An aspartate in a loop near the target's C-terminus offers a binder both a negative charge and backbone atoms for hydrogen bonding. The target is a Streptomyces protein of peptidase inhibitor family I36, and the binder is a nanobody. All structures here are modelled, so read every effect on binding as a prediction.

Target: MSKARLAGTVAAVAAAVALGCGTGTEAQAAAPTSPSAVSPQVTSCPAASGYACFWVNSYRGGTMGKVSGDNPDFRYVHNTSGCTEYPGSWNDCISSVENQGTQCTVFFYSDAQYLGTRHSLSIGDRVNDFSLPSSQGGYNDPNFNDAISSNSWC

Starting nanobody: QVQLQESGGGLVMTGGSLRLSCAVSGRTSSTYSMAWFRQAPGKEREFVSGMRWNKRTAYSADSVKDRFTISRDKTKNTVYLQMNSLKPEDTAVYYCAARLSRVKRMISDIDIYDYWGQGTQVTVSS

Structure prediction before any mutation:
Amino acid sequence: MSKARLAGTVAAVAAAVALGCGTGTEAQAAAPTSPSAVSPQVTSCPAASGYACFWVNSYRGGTMGKVSGDNPDFRYVHNTSGCTEYPGSWNDCISSVENQGTQCTVFFYSDAQYLGTRHSLSIGDRVNDFSLPSSQGGYNDPNFNDAISSNSWC
Amino acid sequence: QVQLQESGGGLVMTGGSLRLSCAVSGRTSSTYSMAWFRQAPGKEREFVSGMRWNKRTAYSADSVKDRFTISRDKTKNTVYLQMNSLKPEDTAVYYCAARLSRVKRMISDIDIYDYWGQGTQVTVSS
Repeated sequence: MSKARLAGTVAAVAAAVALGCGTGTEAQAAAPTSPSAVSPQVTSCPAASGYACFWVNSYRGGTMGKVSGDNPDFRYVHNTSGCTEYPGSWNDCISSVENQGTQCTVFFYSDAQYLGTRHSLSIGDRVNDFSLPSSQGGYNDPNFNDAISSNSWC
Repeated sequence: QVQLQESGGGLVMTGGSLRLSCAVSGRTSSTYSMAWFRQAPGKEREFVSGMRWNKRTAYSADSVKDRFTISRDKTKNTVYLQMNSLKPEDTAVYYCAARLSRVKRMISDIDIYDYWGQGTQVTVSS
């Protein structure tokens, strides 16, 4: 697998570093040579875990959070990064999502209490960028970026 | 290119209510978020309340979040601050501010606001 090859080629001590080619979200080049200064890897949502996962940045960039139930107000869902417009929460912080639930579609809402614009995400699906057309895996909704404030399950 | 004009300030007694308005003109379709800041004499300008132009969710400083409510009317291009249960420490000049940048920063960060109104005085007496 390409990741394993990268890890196995320590001889490219420069490795990791860099590589160079397409990196994770935010178009980070690379790769970092110091142990962890720049990691191109994203935190993966565990397959079939029962969670809906979400990330601070598009294309699974930045810190990942997850939920397994309904949450009427993401101001009360913890976020340890400083991304949010309301500190310490996932409210208005999310730029990509993935459904690794095992039972049904997850819905994300742009306001608390299941209000505002609603978008759905089927089991196993991911949206890397909400502004993309639906034919490219998005919601065609750039205003949904940094807007998710509640979720429910079908 | 965005112009802001506050109104609705004045003298009010402790416990009273006041509603500030901020008329927004110019290139309003470019506005990402709006906020109210205030500055009491001898103090630095501080965040009061803010919201995204295209959302209804409000963000307020802890000192006012149970008493003040930001809202906006997109058809009138106007942002409001409803201030209830006013206290003498709310005495300040209140400024409306507009943010065009979508860079991911805290809505309370004064440095992201590109345009400012002239301010309106609120005085809360005993």

Numbering runs sequentially along each chain rather than following an antibody scheme. Mutations are always in the binder, and each design is made from the template, the best design so far.

In CDR2, R52 hydrogen-bonds to the backbone of that aspartate, target D146, while N54 grazes target N143. How does R52I+N54G alter the way the binder recognises the target? Predicted recognition worsens, and the model finds no reliable placement. Isoleucine cannot donate arginine's hydrogen bond and glycine may loosen the loop, so either could be responsible.

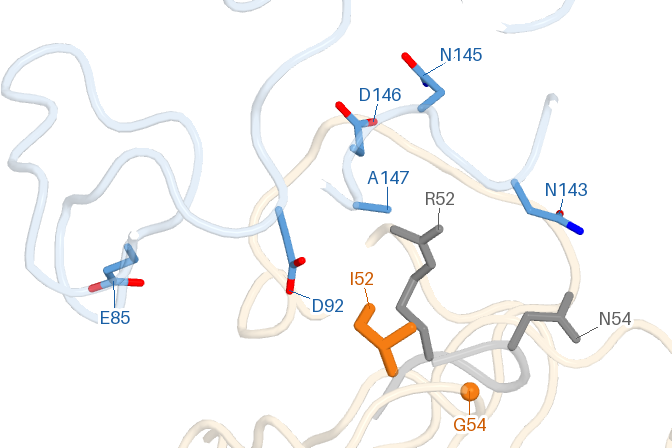
R52I+N54G near target N143 and D146, with old side chains in gray, new ones in orange and target residues in blue. The close-ups each come from a single predicted structure, whose polar contacts are dashed; the text follows the consensus of the predictions, so the two can differ.

In CDR3, R99 forms a salt bridge with target E85, and I112 has no lasting contact. Is R99G+I112V an improvement or a regression over the template? A predicted regression, with the binding position left uncertain. Losing the charge pair is a plausible cause, though either mutation could also reshape CDR3.

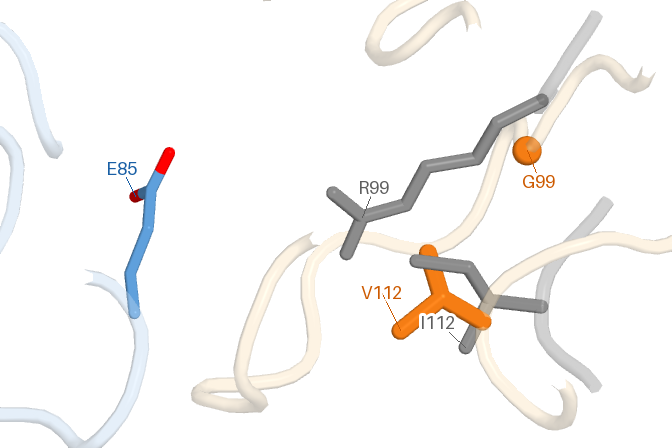
R99G+I112V, shown with target E85.

R99Y+R102W replaces the same E85 partner, along with a CDR3 arginine that brushes target N143. Does it confer improved recognition? No, recognition is predicted to worsen, and no clear binding mode emerges. Aromatic rings may be poor substitutes for positive charges on this acidic surface.

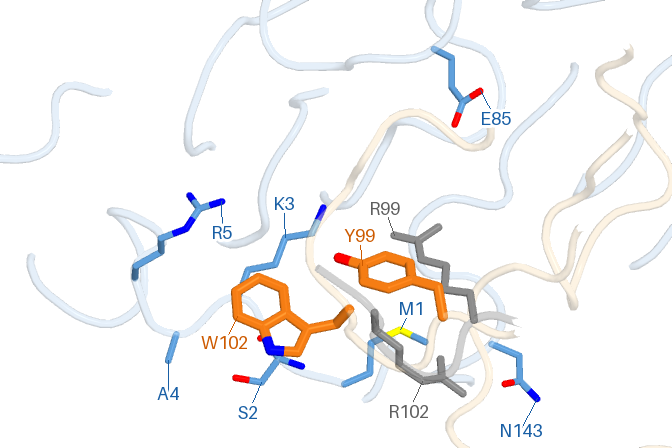
R99Y+R102W, shown with target E85 and N143.

CDR2's Y59 rests against target E85 and Y86 and hydrogen-bonds to target N91 and D92. CDR3's R105 and I107 only skim E85. Is Y59F+R105L+I107L likely to hurt the interaction? Yes, it is predicted to, and the complex becomes uncertain. A hydroxyl, a charge and a side-chain shape change together, and the contacts do not reveal which matters.

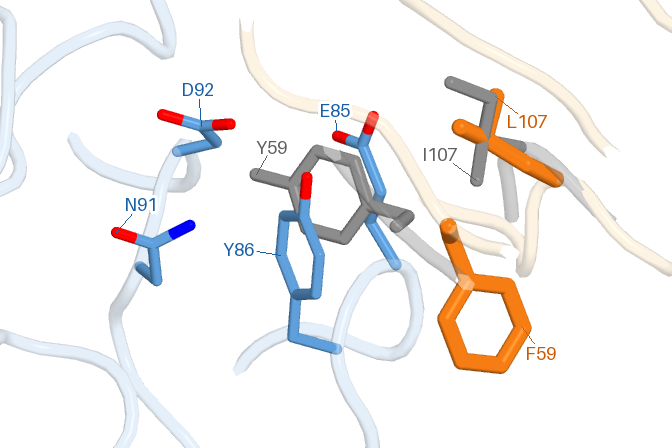
Y59F and I107L beside target E85, Y86, N91 and D92.

R52T+R56Y changes the arginine bonded to target D146 and another in CDR2 that lightly touches target D111. How does it alter recognition? Modelled recognition worsens, with no dependable arrangement of the partners. Threonine may be too short to reach D146, and both mutations remove positive charge near aspartates.

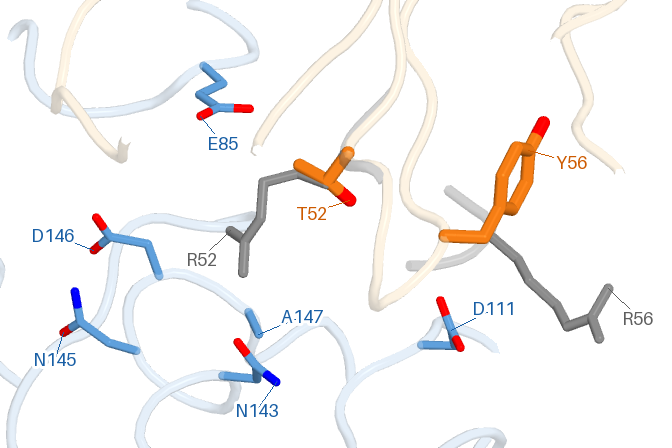
R52T+R56Y laid onto the template's pose, near target D111 and D146.

Binder N54 grazes target N143, CDR2's T57 brushes target N91, D111 and S149, and CDR3's M106 leans on target P87. Is N54L+T57R+M106K an improvement or a regression? A large predicted improvement, and it becomes the template.

L54 nestles against target S110, N143 and F144. R57 lies against target Y86 and hydrogen-bonds to it, though close to the like charge of target R75, and K106 meets target T84. In CDR1, the T31 backbone now bonds to N143, while Y32 contacts N143 and bonds to the backbone of target N145. Binder Y59 loses its bond to N91. Leucine's nonpolar fit beside F144 is an attractive explanation, but no mutation here is tested alone.

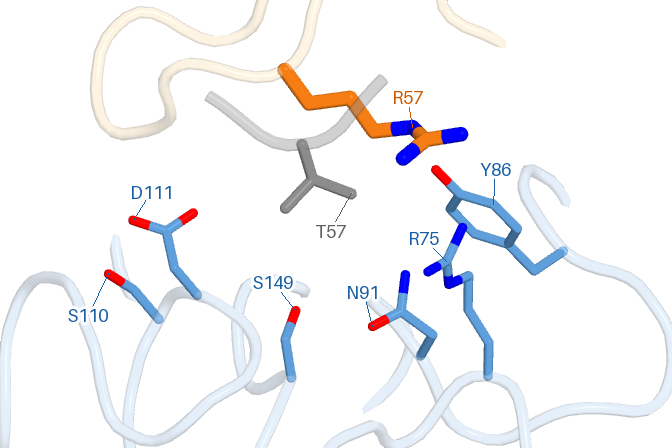
T57R among target R75, Y86, N91 and D111.

L54R+R57K+K106L revisits those positions, replacing the side chains against target F144, Y86 and T84, respectively. Does it confer improved recognition? No, predicted recognition is far worse, and the binder has no convincing placement. A charged arginine may suit the F144 patch poorly, though the other mutations could contribute.

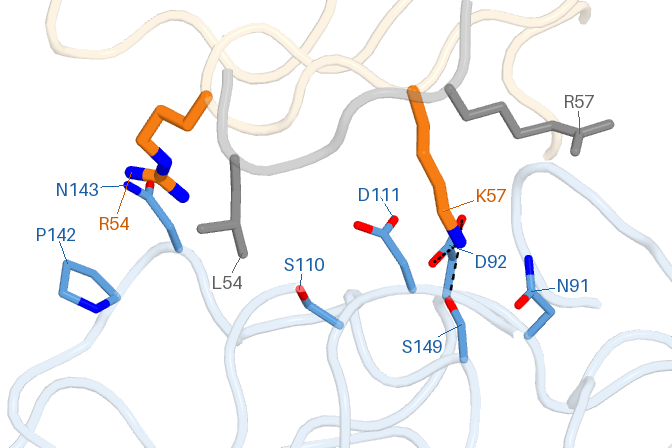
L54R and R57K near target S110, D111 and N143.

CDR2's K55 lies along target D92 and A147, forms a salt bridge with D92, and hydrogen-bonds to S149 and the backbones of S110 and A147. CDR3's K104 pairs with target D146, rests on V56, and bonds to S95 and the backbones of V56 and C93. Binder K106 touches target T84. Is K55N+K104Y+K106N likely to hurt the interaction? Yes, severely in the prediction, which settles on no clear complex. The neutral replacements probably cannot reproduce the networks around K55 and K104.

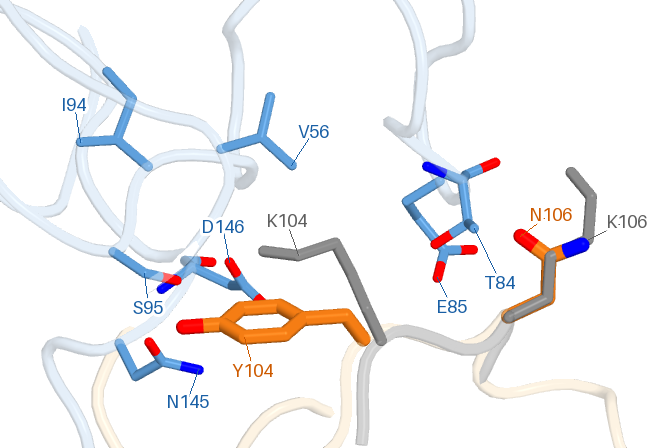
K104Y and K106N laid onto the template's pose, near target V56, T84, S95 and D146.

In this template, R52 bonds to the backbones of target N143, N145 and D146, while K104 holds the D146 side chain. How does R52L+K104N alter recognition? Predicted recognition worsens sharply, without a trustworthy binding position. Leucine cannot make those bonds and asparagine is short and uncharged, so D146 probably loses both partners.

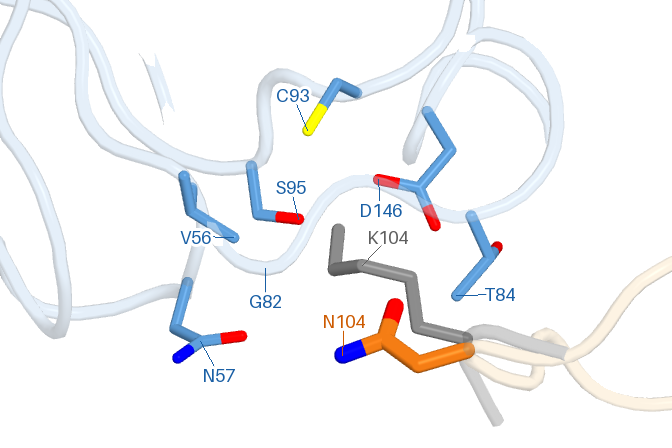
K104N laid onto the template's pose, among target V56, C93, S95 and D146.

Binder R102 now rests on target P142, and R105 skims target T84 and E85. I107 lies against E85 and bonds to it through its own backbone. Is R102Y+R105Q+I107S an improvement or a regression? A large predicted regression.

Y102 contacts target N145 and D146 and hydrogen-bonds to S95 and D146. S107 keeps the backbone bond to E85 and adds a side-chain bond, while Q105 only grazes E85. However, binder L54 leaves S110 and F144, and T31 loses its bond to N143. The new polar contacts apparently fail to repay these losses and the removal of positive charge.

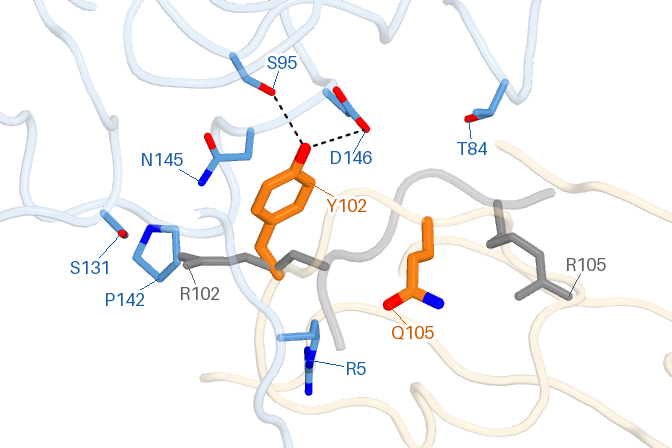
R102Y and R105Q near target T84, S95, P142 and D146.

R52K+R57T changes the arginine bonded to the target's N143, N145 and D146 backbones, and the one that contacts target Y86 near R75. Does it confer improved recognition? Yes, predicted recognition improves, and this becomes the template.

K52 keeps only the bond to the D146 backbone, T57 lightly touches Y86 and D111, and binder K104 loses its bond to S95. The gain comes despite fewer contacts. Lysine preserves a long, positive side chain at 52, and threonine may relieve repulsion from R75, but their contributions cannot be separated.

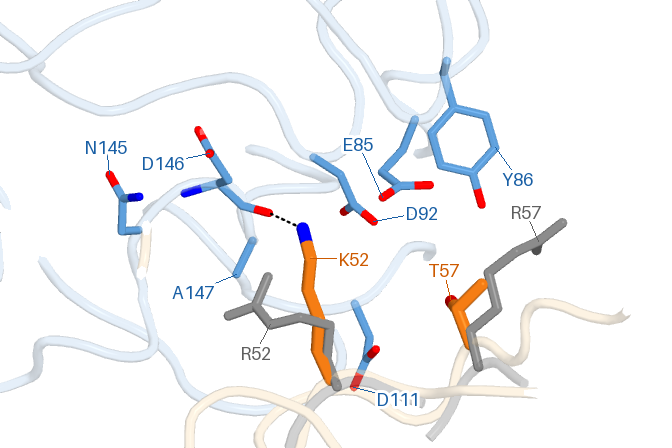
R52K+R57T near target Y86, D92, D111 and D146.

Binder L54 sits against target S110, N143 and F144. Y59 contacts target E85 and Y86 and bonds to D92, and K104 still engages target V56, C93 and D146. Is L54Y+Y59Q+K104G likely to hurt the interaction? Yes, the predicted damage is large, and the placement becomes unreliable. Glycine removes the entire side chain behind K104's network, a likely cause, although tyrosine may also fit poorly at 54.

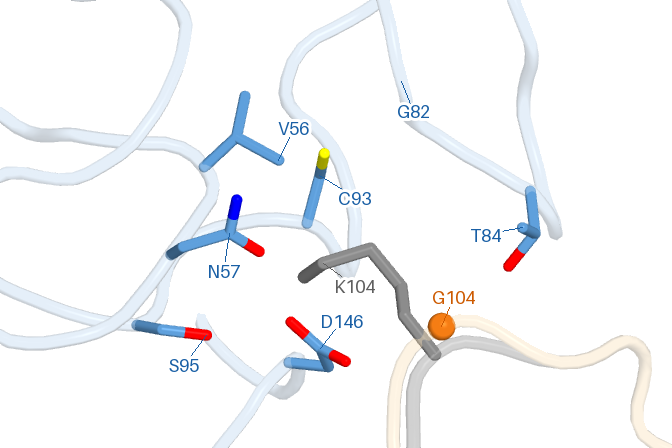
K104G laid onto the template's pose, among target V56, C93, S95 and D146.

Y59I alone replaces the ring that lies against target E85 and Y86 and bonds to D92. How does it alter recognition? Predicted recognition improves, and the mutation joins the template.

I59 keeps only the contact with E85, so tyrosine's hydrogen bond is dispensable in this setting. A smaller nonpolar side chain may let neighbouring residues settle better, but its own contacts do not explain the gain.

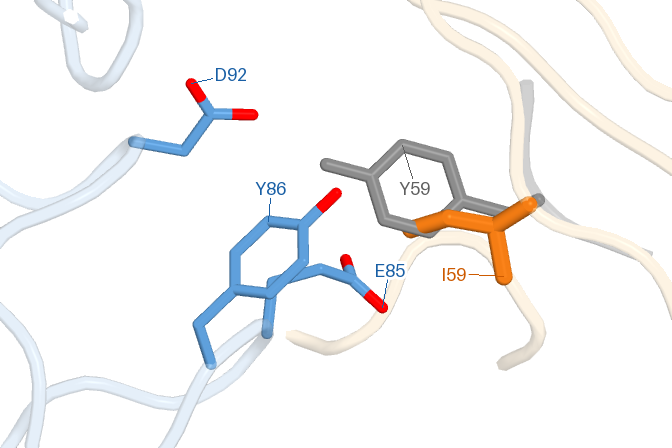
Y59I beside target E85, Y86 and D92.

K104 has regained its bond to target S95 in this template, alongside the D146 salt bridge and the bonds to the V56 and C93 backbones. Is K104R, which keeps the charge, an improvement or a regression? A large predicted regression, with no reliable binding mode. Because this mutation stands alone, it shows that charge is not enough in the model. Lysine's compact ammonium tip probably fits among these partners where arginine's broad, flat group cannot.

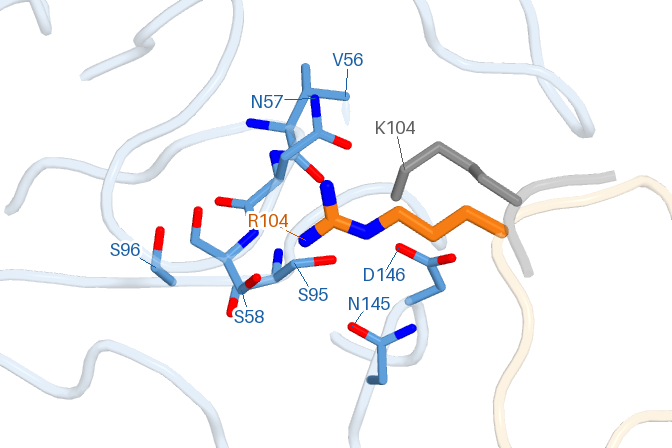
K104R laid onto the template's pose, among target V56, S95 and D146.

Binder L54 contacts target S110, N143 and F144, and I59 touches target E85. R102 rests on target P142 and bonds to N145 through its own backbone. Does L54Y+I59R+R102V confer improved recognition? No, predicted recognition is far worse.

R59 gains a salt bridge and a bond to the backbone of E85, and V102 lies against N145. But Y54 retains only N143, and binder T31 loses its bond to that residue. As with R102Y+R105Q+I107S, new polar contacts seem unable to offset a weaker hold on the patch around F144.

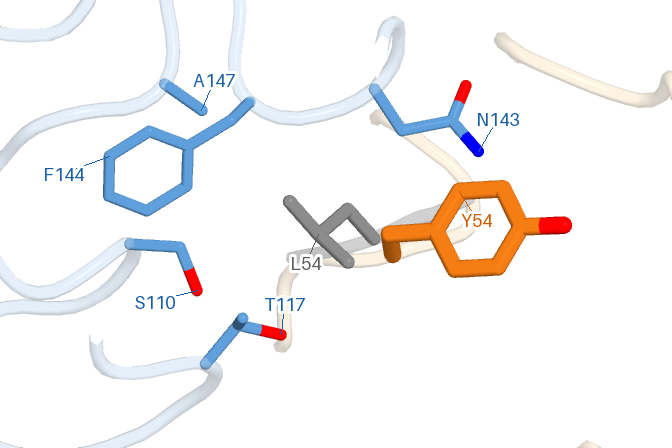
L54Y beside target S110, N143 and F144.

The best design overall carries R52K+N54L+Y59I+M106K. It is predicted to bind far better than the starting nanobody, with a confidently modelled interface.

Final nanobody: QVQLQESGGGLVMTGGSLRLSCAVSGRTSSTYSMAWFRQAPGKEREFVSGMKWLKRTAISADSVKDRFTISRDKTKNTVYLQMNSLKPEDTAVYYCAARLSRVKRKISDIDIYDYWGQGTQVTVSS

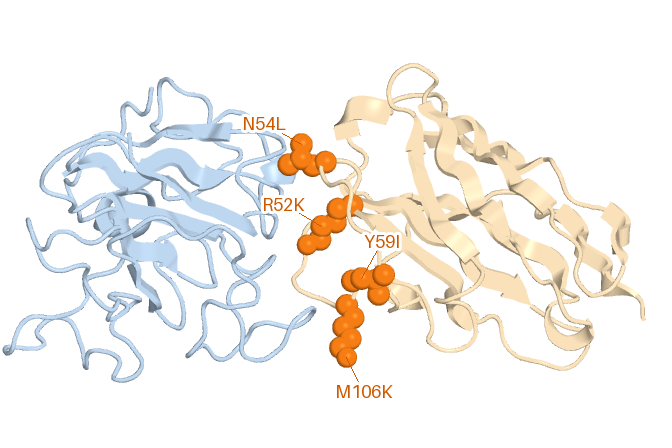
The final complex, with the target in pale blue, the binder in pale orange and side chains that differ from the start as orange spheres.

The predictions favor a binder that meets this target's aspartates with well-fitted lysines. The clearest case is K104, which pairs with target D146 and bonds to V56, C93 and S95. In the final model, binder K55 pairs with target D92 and D111, while K52 pairs with D92 and bonds to the D146 backbone.

Beside these charges, the predictions favor leucine at 54 against target S110, N143 and F144, with binder T31, Y32 and R102 holding the target's P142 to N145 stretch. Target E85 is met by the nonpolar binder residues I59 and I107, the latter adding a backbone bond.

They argue against replacing K104, even with arginine. More tentatively, since these mutations come in groups, they disfavor neutral residues at 52 and 55, bulky or charged ones at 54, replacing R102, and positive charge at 57 near target R75. Extra hydrogen bonds or salt bridges appear to be a poor trade when the binder loses its fit around N143 and F144.